The target was a DUF5615 domain-containing protein from Bacteroidota, or possibly one domain of it. Its binding site comprised a helix with acidic and hydrophobic side chains, the strand near the C-terminus, and the surrounding loops.

Target sequence: MIALLFDENIHNGIIRAIRLRNPEIDILRVQDTLLKGKPDEAVLEYALQNRRVLITHDLNSIPPLLTHMHSQGKEHHGVVFVPTSLPIGQVIDDLILFAITGEPEDLKNQALYLPL

Starting antibody Fv: VH: QVQLQESGPGLVKPSETLSLTCTVSGGSVSSISYKWGWIRQPPGKGLEWIGSIIGTKLTKYNPSLKSRVTISVDTSKNQFSLKMNSMTAADTAVYYCAREDPLPDPETGKPPYGQFEYWGQGTLVTVSS VL: QSALTQPPSVSGAPGQRVAISCTGSSANIGEDSDVHWYQQLPRTAPKLLIYGNSNRASGVPDRFSGSQSGTSASLVITGLQPEDEADYFCQSYDHSNRARVFGTGTKVTVL

The predicted pose of the binder on its target:
Amino acid sequence: MIALLFDENIHNGIIRAIRLRNPEIDILRVQDTLLKGKPDEAVLEYALQNRRVLITHDLNSIPPLLTHMHSQGKEHHGVVFVPTSLPIGQVIDDLILFAITGEPEDLKNQALYLPL
Amino acid sequence: QVQLQESGPGLVKPSETLSLTCTVSGGSVSSISYKWGWIRQPPGKGLEWIGSIIGTKLTKYNPSLKSRVTISVDTSKNQFSLKMNSMTAADTAVYYCAREDPLPDPETGKPPYGQFEYWGQGTLVTVSS
Amino acid sequence: QSALTQPPSVSGAPGQRVAISCTGSSANIGEDSDVHWYQQLPRTAPKLLIYGNSNRASGVPDRFSGSQSGTSASLVITGLQPEDEADYFCQSYDHSNRARVFGTGTKVTVL
């Protein structure tokens, strides 16, 4: 089962619905950590140390950052990109499926784009 | 450069289970960054997505086929497979395996719904008594 | 499962322009779902031509172009060549069915 770290811009309704349907899924929000207001690289380093996959809407800055980190031999624990236009019900269903069926290391140093 | 090759029987009897395998070279089937799909084409007709597997466990199926389809991965052989139960004459088709790649440009703000860039050669499966 | 609608056939003489439409709905063509195009030569696997509405795949000649407007997309072939005689399919993602969906296909005939 994969532990999730939600970026600040993810709709709280998604998080609430996941917790209601599958309370066993380990969820943390960036705004509830010491990472509040910190740059994306610090968020990714925290996620690596805590074996969490980052869930984000930031399709603009994070993909180039991952490419840059890879070129430097830096690791991350994985990122799931959620397009803002994807209907909330599908986001909820896909994230639950991902978290339940995956193993903690499955997305290490990789990225996955929704929808599944 | 990724290459895909279908293998399996060309003839299946009605009500039996189709079993096809796609052998992947030049890349890892277990890479969760790509989606590994099965697509079929009845003779003289259009293409139909059957389903895909992401990594080794994440499966998505066409709702019209979901009840009789299973896709799985064998990482030791770098293969992914299709099983389709209860075959009928309507299932006669060329079956392709393919890799779905995400779009390279996330700056547009559009969802990176992928395209099928790499295809196997296809294998004809005939359902006949 | 709905398909994207394409004309069954179009034809043109060598050097002419042909256009192939791909018509969908707000569930499968628009800002939320890009259209990809494939060429299928006789007895071969489909080959990616256009991805993301308008981007040419590697090695695809400039005479192939794609566009998207509203719930429709178009593939245009200018300077039609005999080797362009093939079937052409559009493809997108359908949010209502949560499925990859292909067009009905268009046979291009070179006269």
């Amino acid at each position: 089962m994969i532990a999730l770290l939600f970026d600040e811009n993810i709709h709280n309704g998604i998080i609430r619905a996941i917790r209601l349907r599958n309370p066993e899924i380990d969820i943390l929000r960036v705004q509830d950590t010491l990472l509040k207001g910190k740059p994306d690289e610090a968020v990714l380093e925290y996620a690596l140390q805590n074996r969490r996959v980052l869930i984000t809407h930031d399709l603009n800055s994070i993909p180039p950052l991952l490419t840059h980190m890879h070129s430097q031999g830096k690791e991350h624990h994985g990122v799931v990109f959620v397009p803002t236009s994807l209907p909330i019900g599908q986001v909820i269903d896909d994230l639950i499926l991902f978290a339940i069926t995956g193993e903690p290391e499955d997305l290490k140093n990789q990225a996955l784009y929704l929808p599944l | 450069q990724v290459q895909l090759q279908e293998s399996g029987p060309g003839l299946v009897k009605p009500s039996e289970t189709l079993s096809l395998t796609c052998t992947v070279s030049g890349g890892s089937v277990s890479s969760i960054s790509y989606k590994w799909g099965w697509i079929r084409q009845p003779p003289g007709k259009g293409l139909e997505w059957i389903g895909s597997i992401i990594g080794t466990k994440l499966t998505k199926y066409n709702p019209s086929l979901k009840s009789r389809v299973t896709i799985s991965v064998d990482t030791s052989k770098n293969q992914f497979s299709l099983k389709m139960n209860s075959m009928t004459a309507a299932d006669t088709a060329v079956y392709y395996c393919a890799r779905e790649d995400p779009l390279p440009d996330p700056e547009t703000g559009k969802p990176p719904y992928g395209q099928f860039e790499y295809w196997g050669q296809g294998t004809l499966v005939t359902v006949s008594s | 499962q709905s398909a994207l609608t394409q004309p069954p056939s179009v034809s043109g003489a060598p050097g002419q322009r042909v256009a192939i439409s791909c018509t969908g709905s707000s569930a499968n063509i628009g800002e939320d779902s890009d259209v990809h195009w494939y060429q299928q030569l006789p007895r071969t696997a489909p080959k990616l031509l256009i991805y993301g509405n308008s981007n040419r795949a590697s090695g695809v000649p400039d005479r192939f172009s794609g566009s998207q407007s509203g719930t429709s997309a178009s593939l245009v072939i200018t300077g039609l060549q005999p080797e362009d005689e093939a079937d052409y399919f559009c493809q997108s993602y359908d949010h209502s069915n949560r499925a990859r969906v292909f067009g009905t296909g268009t046979k291009v005939t070179v006269l």

All structures and outcomes here were computational predictions, untested by experiment. Residues were numbered sequentially along each chain, and antibody residues are marked heavy or light. Each mutant was compared with the reference, the best design up to that point, which at first was the starting Fv.

Heavy Glu107→Asp was predicted to leave binding essentially unchanged. Neither acid made a lasting contact with the target from this position in CDR-H3, so shortening the side chain probably had little to disturb.

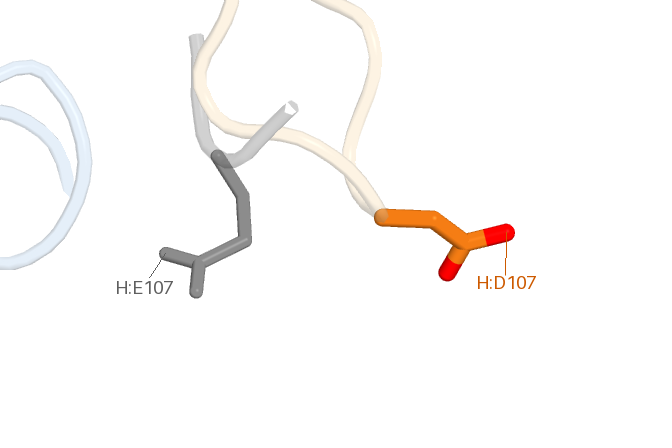
Heavy Glu107→Asp, with the old binder overlaid on the new pose and no target residue near enough to draw; in close-ups, old side chains are gray, new ones orange and target residues blue. These views use one predicted model apiece and draw its polar contacts as dashes; only those that persist from model to model count as bonds in the text.

The predicted effect of heavy Pro111→Glu, also in CDR-H3, was neutral. Proline had rested against target Pro83, whereas glutamate lay against target Leu59 and Tyr113 and hydrogen-bonded to the latter. The cost of drawing a carboxylate out of water may have offset the new bond.

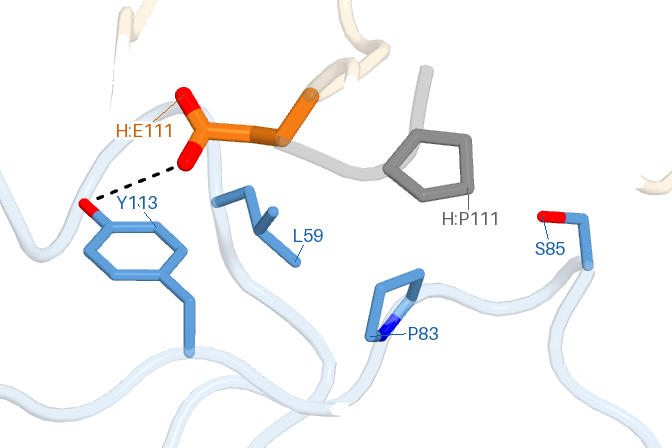
Heavy Pro111→Glu with target Leu59, Pro83, Ser85 and Tyr113.

Heavy Ile54→Val, in CDR-H2, made no appreciable difference to predicted affinity. Isoleucine had packed against target Leu116, while the shorter valine only grazed target Leu112 and Leu116. Elsewhere, heavy Tyr113 gained a hydrogen bond to target Ser85 and heavy Pro111 left target Pro83. The missing methyl group appeared dispensable, but the reference stood.

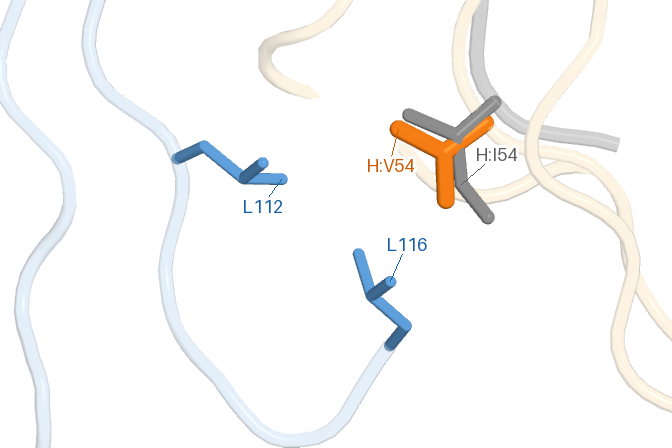
Heavy Ile54→Val with target Leu112 and Leu116.

Heavy Leu58→Asn was predicted to weaken binding severely. This CDR-H2 leucine had covered Leu97 and Phe98 on the target helix, and the mutant could not be placed reliably on the target. Asparagine is similar in size but polar, which suggested that this patch needed a hydrophobic partner.

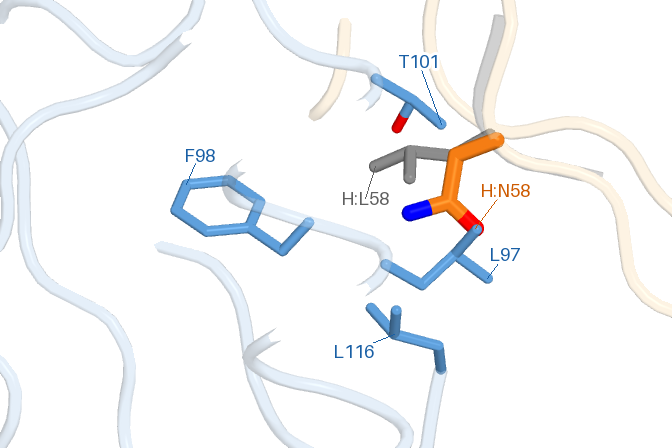
Heavy Leu58→Asn with target Leu97, Phe98, Thr101 and Leu116.

Light Asp32→Gly, in CDR-L1, was predicted to strengthen binding and gave a new reference. Aspartate had touched and hydrogen-bonded to target Ser85, which glycine scarcely reached. Meanwhile, heavy Ile32 gained contact with target Phe98 and heavy Lys110 with target Leu59, although heavy Pro111 left target Pro83. Removing a partly buried charge may have been worth more than its hydrogen bond.

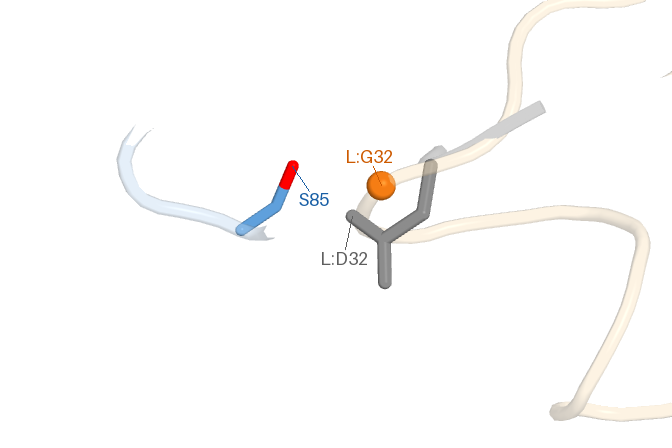
Light Asp32→Gly with target Ser85.

The light Arg98→Lys mutant was predicted to bind more weakly. In this CDR-L3 position, both residues lay against target Gln90 and formed a salt bridge with target Asp93. Heavy Ile32 exchanged its contact with target Phe98 for one with Gln110. The local contacts did not explain the loss, though arginine's broad guanidinium group may have fitted the helix better.

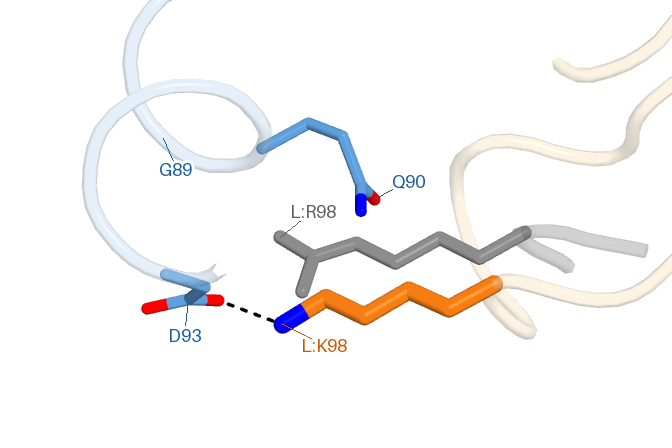
Light Arg98→Lys with target Gly89, Gln90 and Asp93.

Light Tyr93→Arg, also in CDR-L3, was expected to reduce affinity. Like tyrosine, arginine hydrogen-bonded to target Gln90 and packed against Pro115, and it also bonded to the backbone of target Leu116. Heavy Ile32 gained a backbone hydrogen bond to target Gln110, heavy Pro111 regained target Pro83, and light Arg98 paired with target Asp94.

However, heavy Lys60 lost its own salt bridge to target Asp94, heavy Ser33 its bond to target Gln110, and heavy Lys35 its bond to the target Tyr113 backbone. Another positive charge among these basic residues may have unsettled the existing polar network.

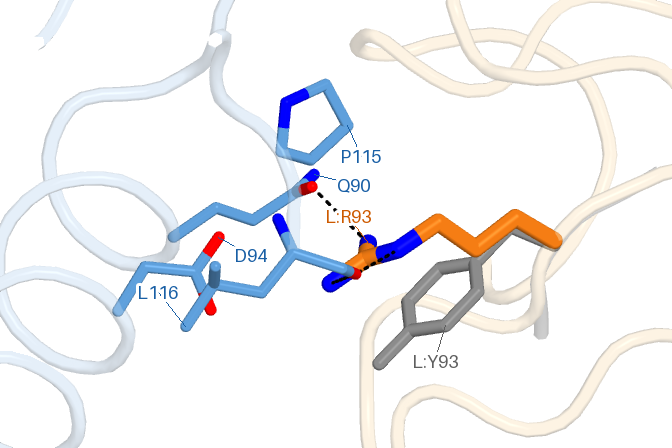
Light Tyr93→Arg, with the old binder overlaid on the new pose, beside target Gln90, Asp94, Pro115 and Leu116.

With light Gly32→Arg, predicted binding stayed about the same, and glycine was retained. Arginine only brushed target Ser85 and Pro87, adding little to glycine's marginal contact. Since a long side chain was tolerated, the earlier gain probably owed more to losing aspartate than to glycine's small size.

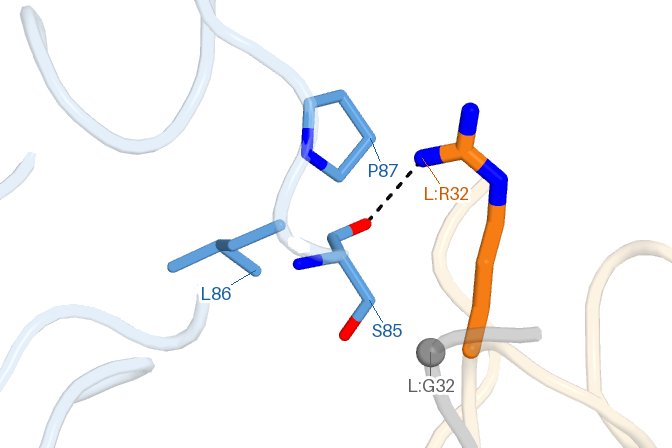
Light Gly32→Arg with target Ser85, Leu86 and Pro87.

For heavy Lys35→Leu, in CDR-H1, the predicted effect was strongly negative. Lysine had hydrogen-bonded to the backbone of target Tyr113 and Pro115 while lying against Leu116. With leucine, no trustworthy binding arrangement emerged. A hydrocarbon side chain cannot donate hydrogen bonds to carbonyl oxygens, so the edit likely removed an anchor on the target's C-terminal segment.

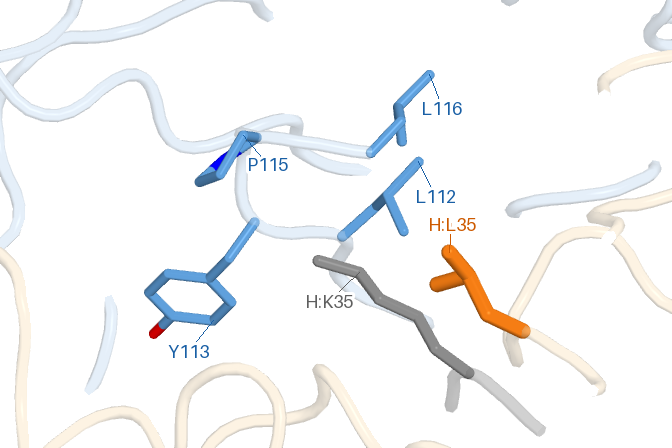
Heavy Lys35→Leu with target Leu112, Tyr113, Pro115 and Leu116.

Heavy Ile32→Phe was expected to enhance affinity, and this mutant became the reference. The CDR-H1 residue kept its contacts with target Phe98, Asp106 and Leu107 and added a backbone hydrogen bond to Gln110, while heavy Ser33 lost a bond to the target Ala111 backbone. The aromatic ring plausibly covered this largely hydrophobic patch more fully than isoleucine had.

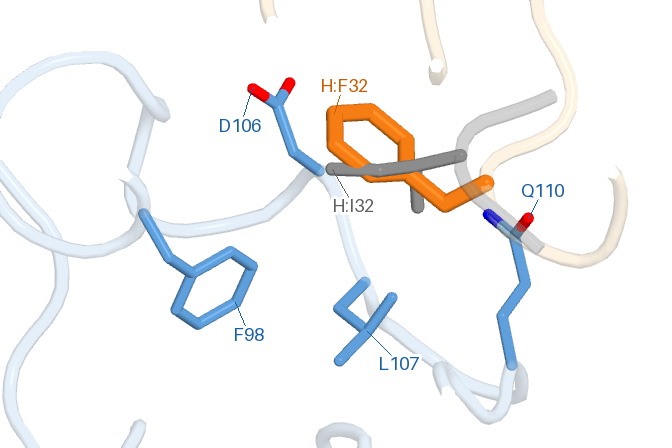
Heavy Ile32→Phe with target Phe98, Asp106, Leu107 and Gln110.

Light Arg98→Lys, made in the new reference, was again predicted to weaken binding. Lysine preserved the salt bridge to target Asp93, but this time lacked arginine's contact with target Gln90. Positive charge alone therefore seemed insufficient here.

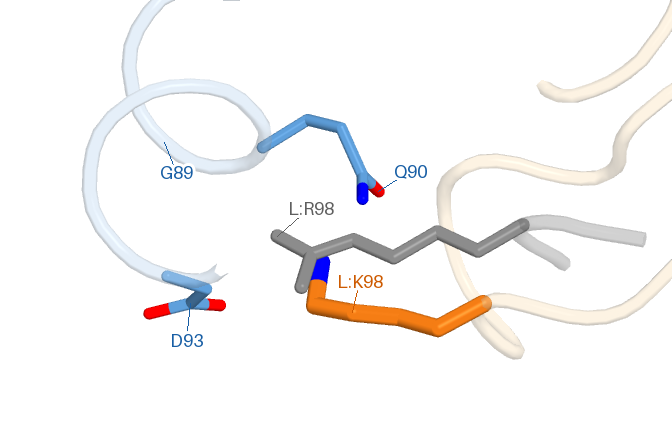
Light Arg98→Lys with target Gly89, Gln90 and Asp93.

Heavy Phe32→Lys gave a mutant predicted to bind more weakly. Lysine formed a salt bridge with target Asp106 and kept the backbone bond to Gln110, but gave up target Phe98 and Leu107. Heavy Lys110 also lost touch with target Leu59. The ion pair apparently could not repay the lost hydrophobic contact.

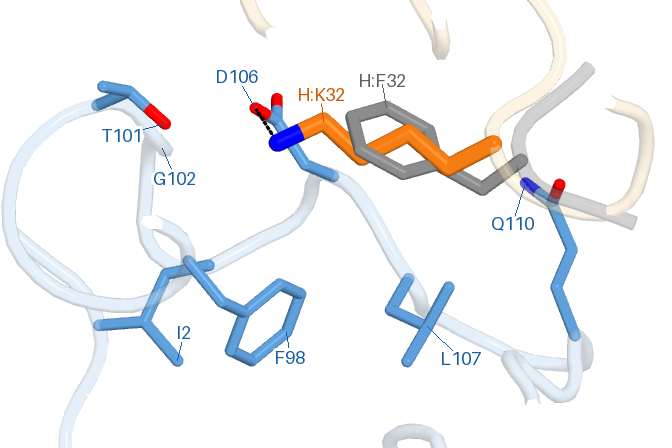
Heavy Phe32→Lys with nearby target residues including Phe98, Asp106, Leu107 and Gln110.

The heavy Pro102→Val mutant was predicted to bind more tightly and was adopted as the reference. Both side chains lay against target Tyr113, but the antibody's own heavy Tyr113 gained a hydrogen bond to target Ser85. Releasing proline's backbone constraint may have let CDR-H3 settle better. That bond was unlikely to be the whole explanation, having also appeared without benefit in heavy Ile54→Val.

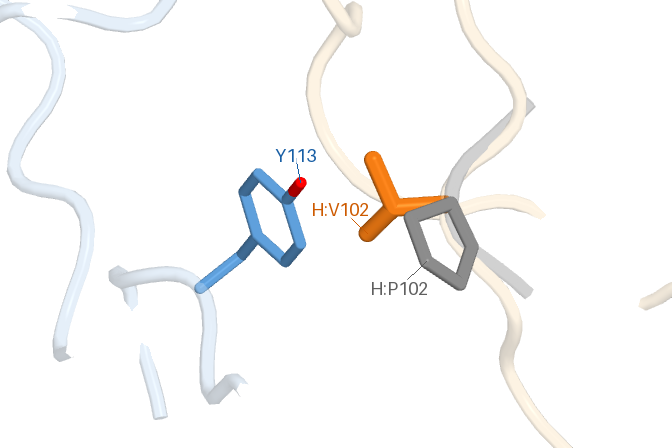
Heavy Pro102→Val with target Tyr113.

Light Arg98→Tyr had a negative predicted effect. Tyrosine kept the contact with target Gln90 but could not form the salt bridge to Asp93. Heavy Leu58 gained contact with target Thr101, while heavy Ser33 lost a backbone bond to target Gln110 and heavy Lys110 left target Asn60. Together with the lysine mutants, this suggested that both arginine's charge and its shape mattered.

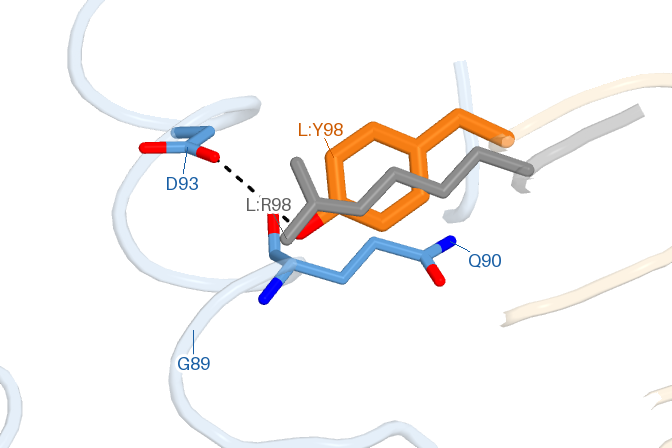
Light Arg98→Tyr with target Gly89, Gln90 and Asp93.

Light Gly32→Asp, restoring the starting residue, was expected to reduce affinity. Aspartate again pressed against target Ser85, now without a hydrogen bond. Given that glycine and arginine had fared alike, a carboxylate held close to this loop seemed the likely liability.

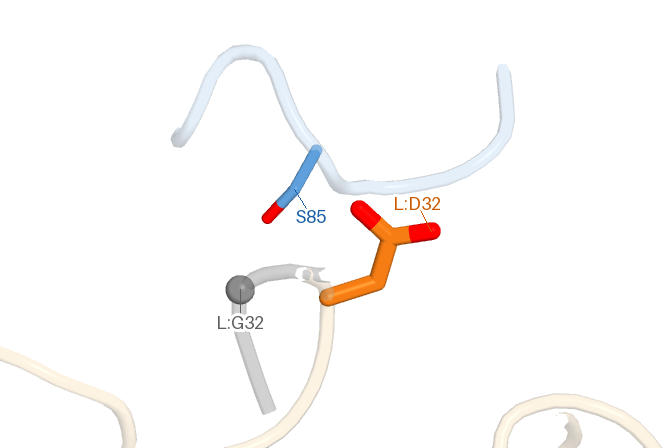
Light Gly32→Asp with target Ser85.

The best design overall carried light Asp32→Gly, heavy Ile32→Phe and heavy Pro102→Val. It was predicted to bind much more tightly than the starting Fv, and its interface was modelled with confidence.

Final antibody Fv: VH: QVQLQESGPGLVKPSETLSLTCTVSGGSVSSFSYKWGWIRQPPGKGLEWIGSIIGTKLTKYNPSLKSRVTISVDTSKNQFSLKMNSMTAADTAVYYCAREDVLPDPETGKPPYGQFEYWGQGTLVTVSS VL: QSALTQPPSVSGAPGQRVAISCTGSSANIGEGSDVHWYQQLPRTAPKLLIYGNSNRASGVPDRFSGSQSGTSASLVITGLQPEDEADYFCQSYDHSNRARVFGTGTKVTVL

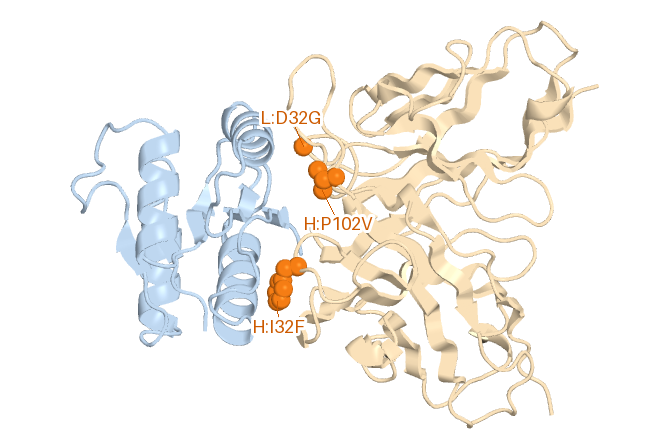
The final complex, with the target pale blue, the antibody pale orange and side chains that differ from the start as orange spheres.

The predictions favored a binder anchored by heavy Lys35, donating hydrogen bonds to the target's C-terminal backbone, and by hydrophobic heavy Leu58 over target Leu97 and Phe98. They preferred an aromatic ring at heavy position 32 beside target Phe98, and valine over proline at heavy position 102 against target Tyr113. On the light chain, they favored Arg98 spanning target Gln90 and Asp93, Tyr93 against target Gln90 and Pro115, and glycine or arginine at position 32. Heavy positions 54, 107 and 111 tolerated the edits tried.

The predictions argued against aspartate beside target Ser85, arginine at light position 93, and trading hydrophobic contact around target Phe98 for polar groups, even when the trade brought a salt bridge.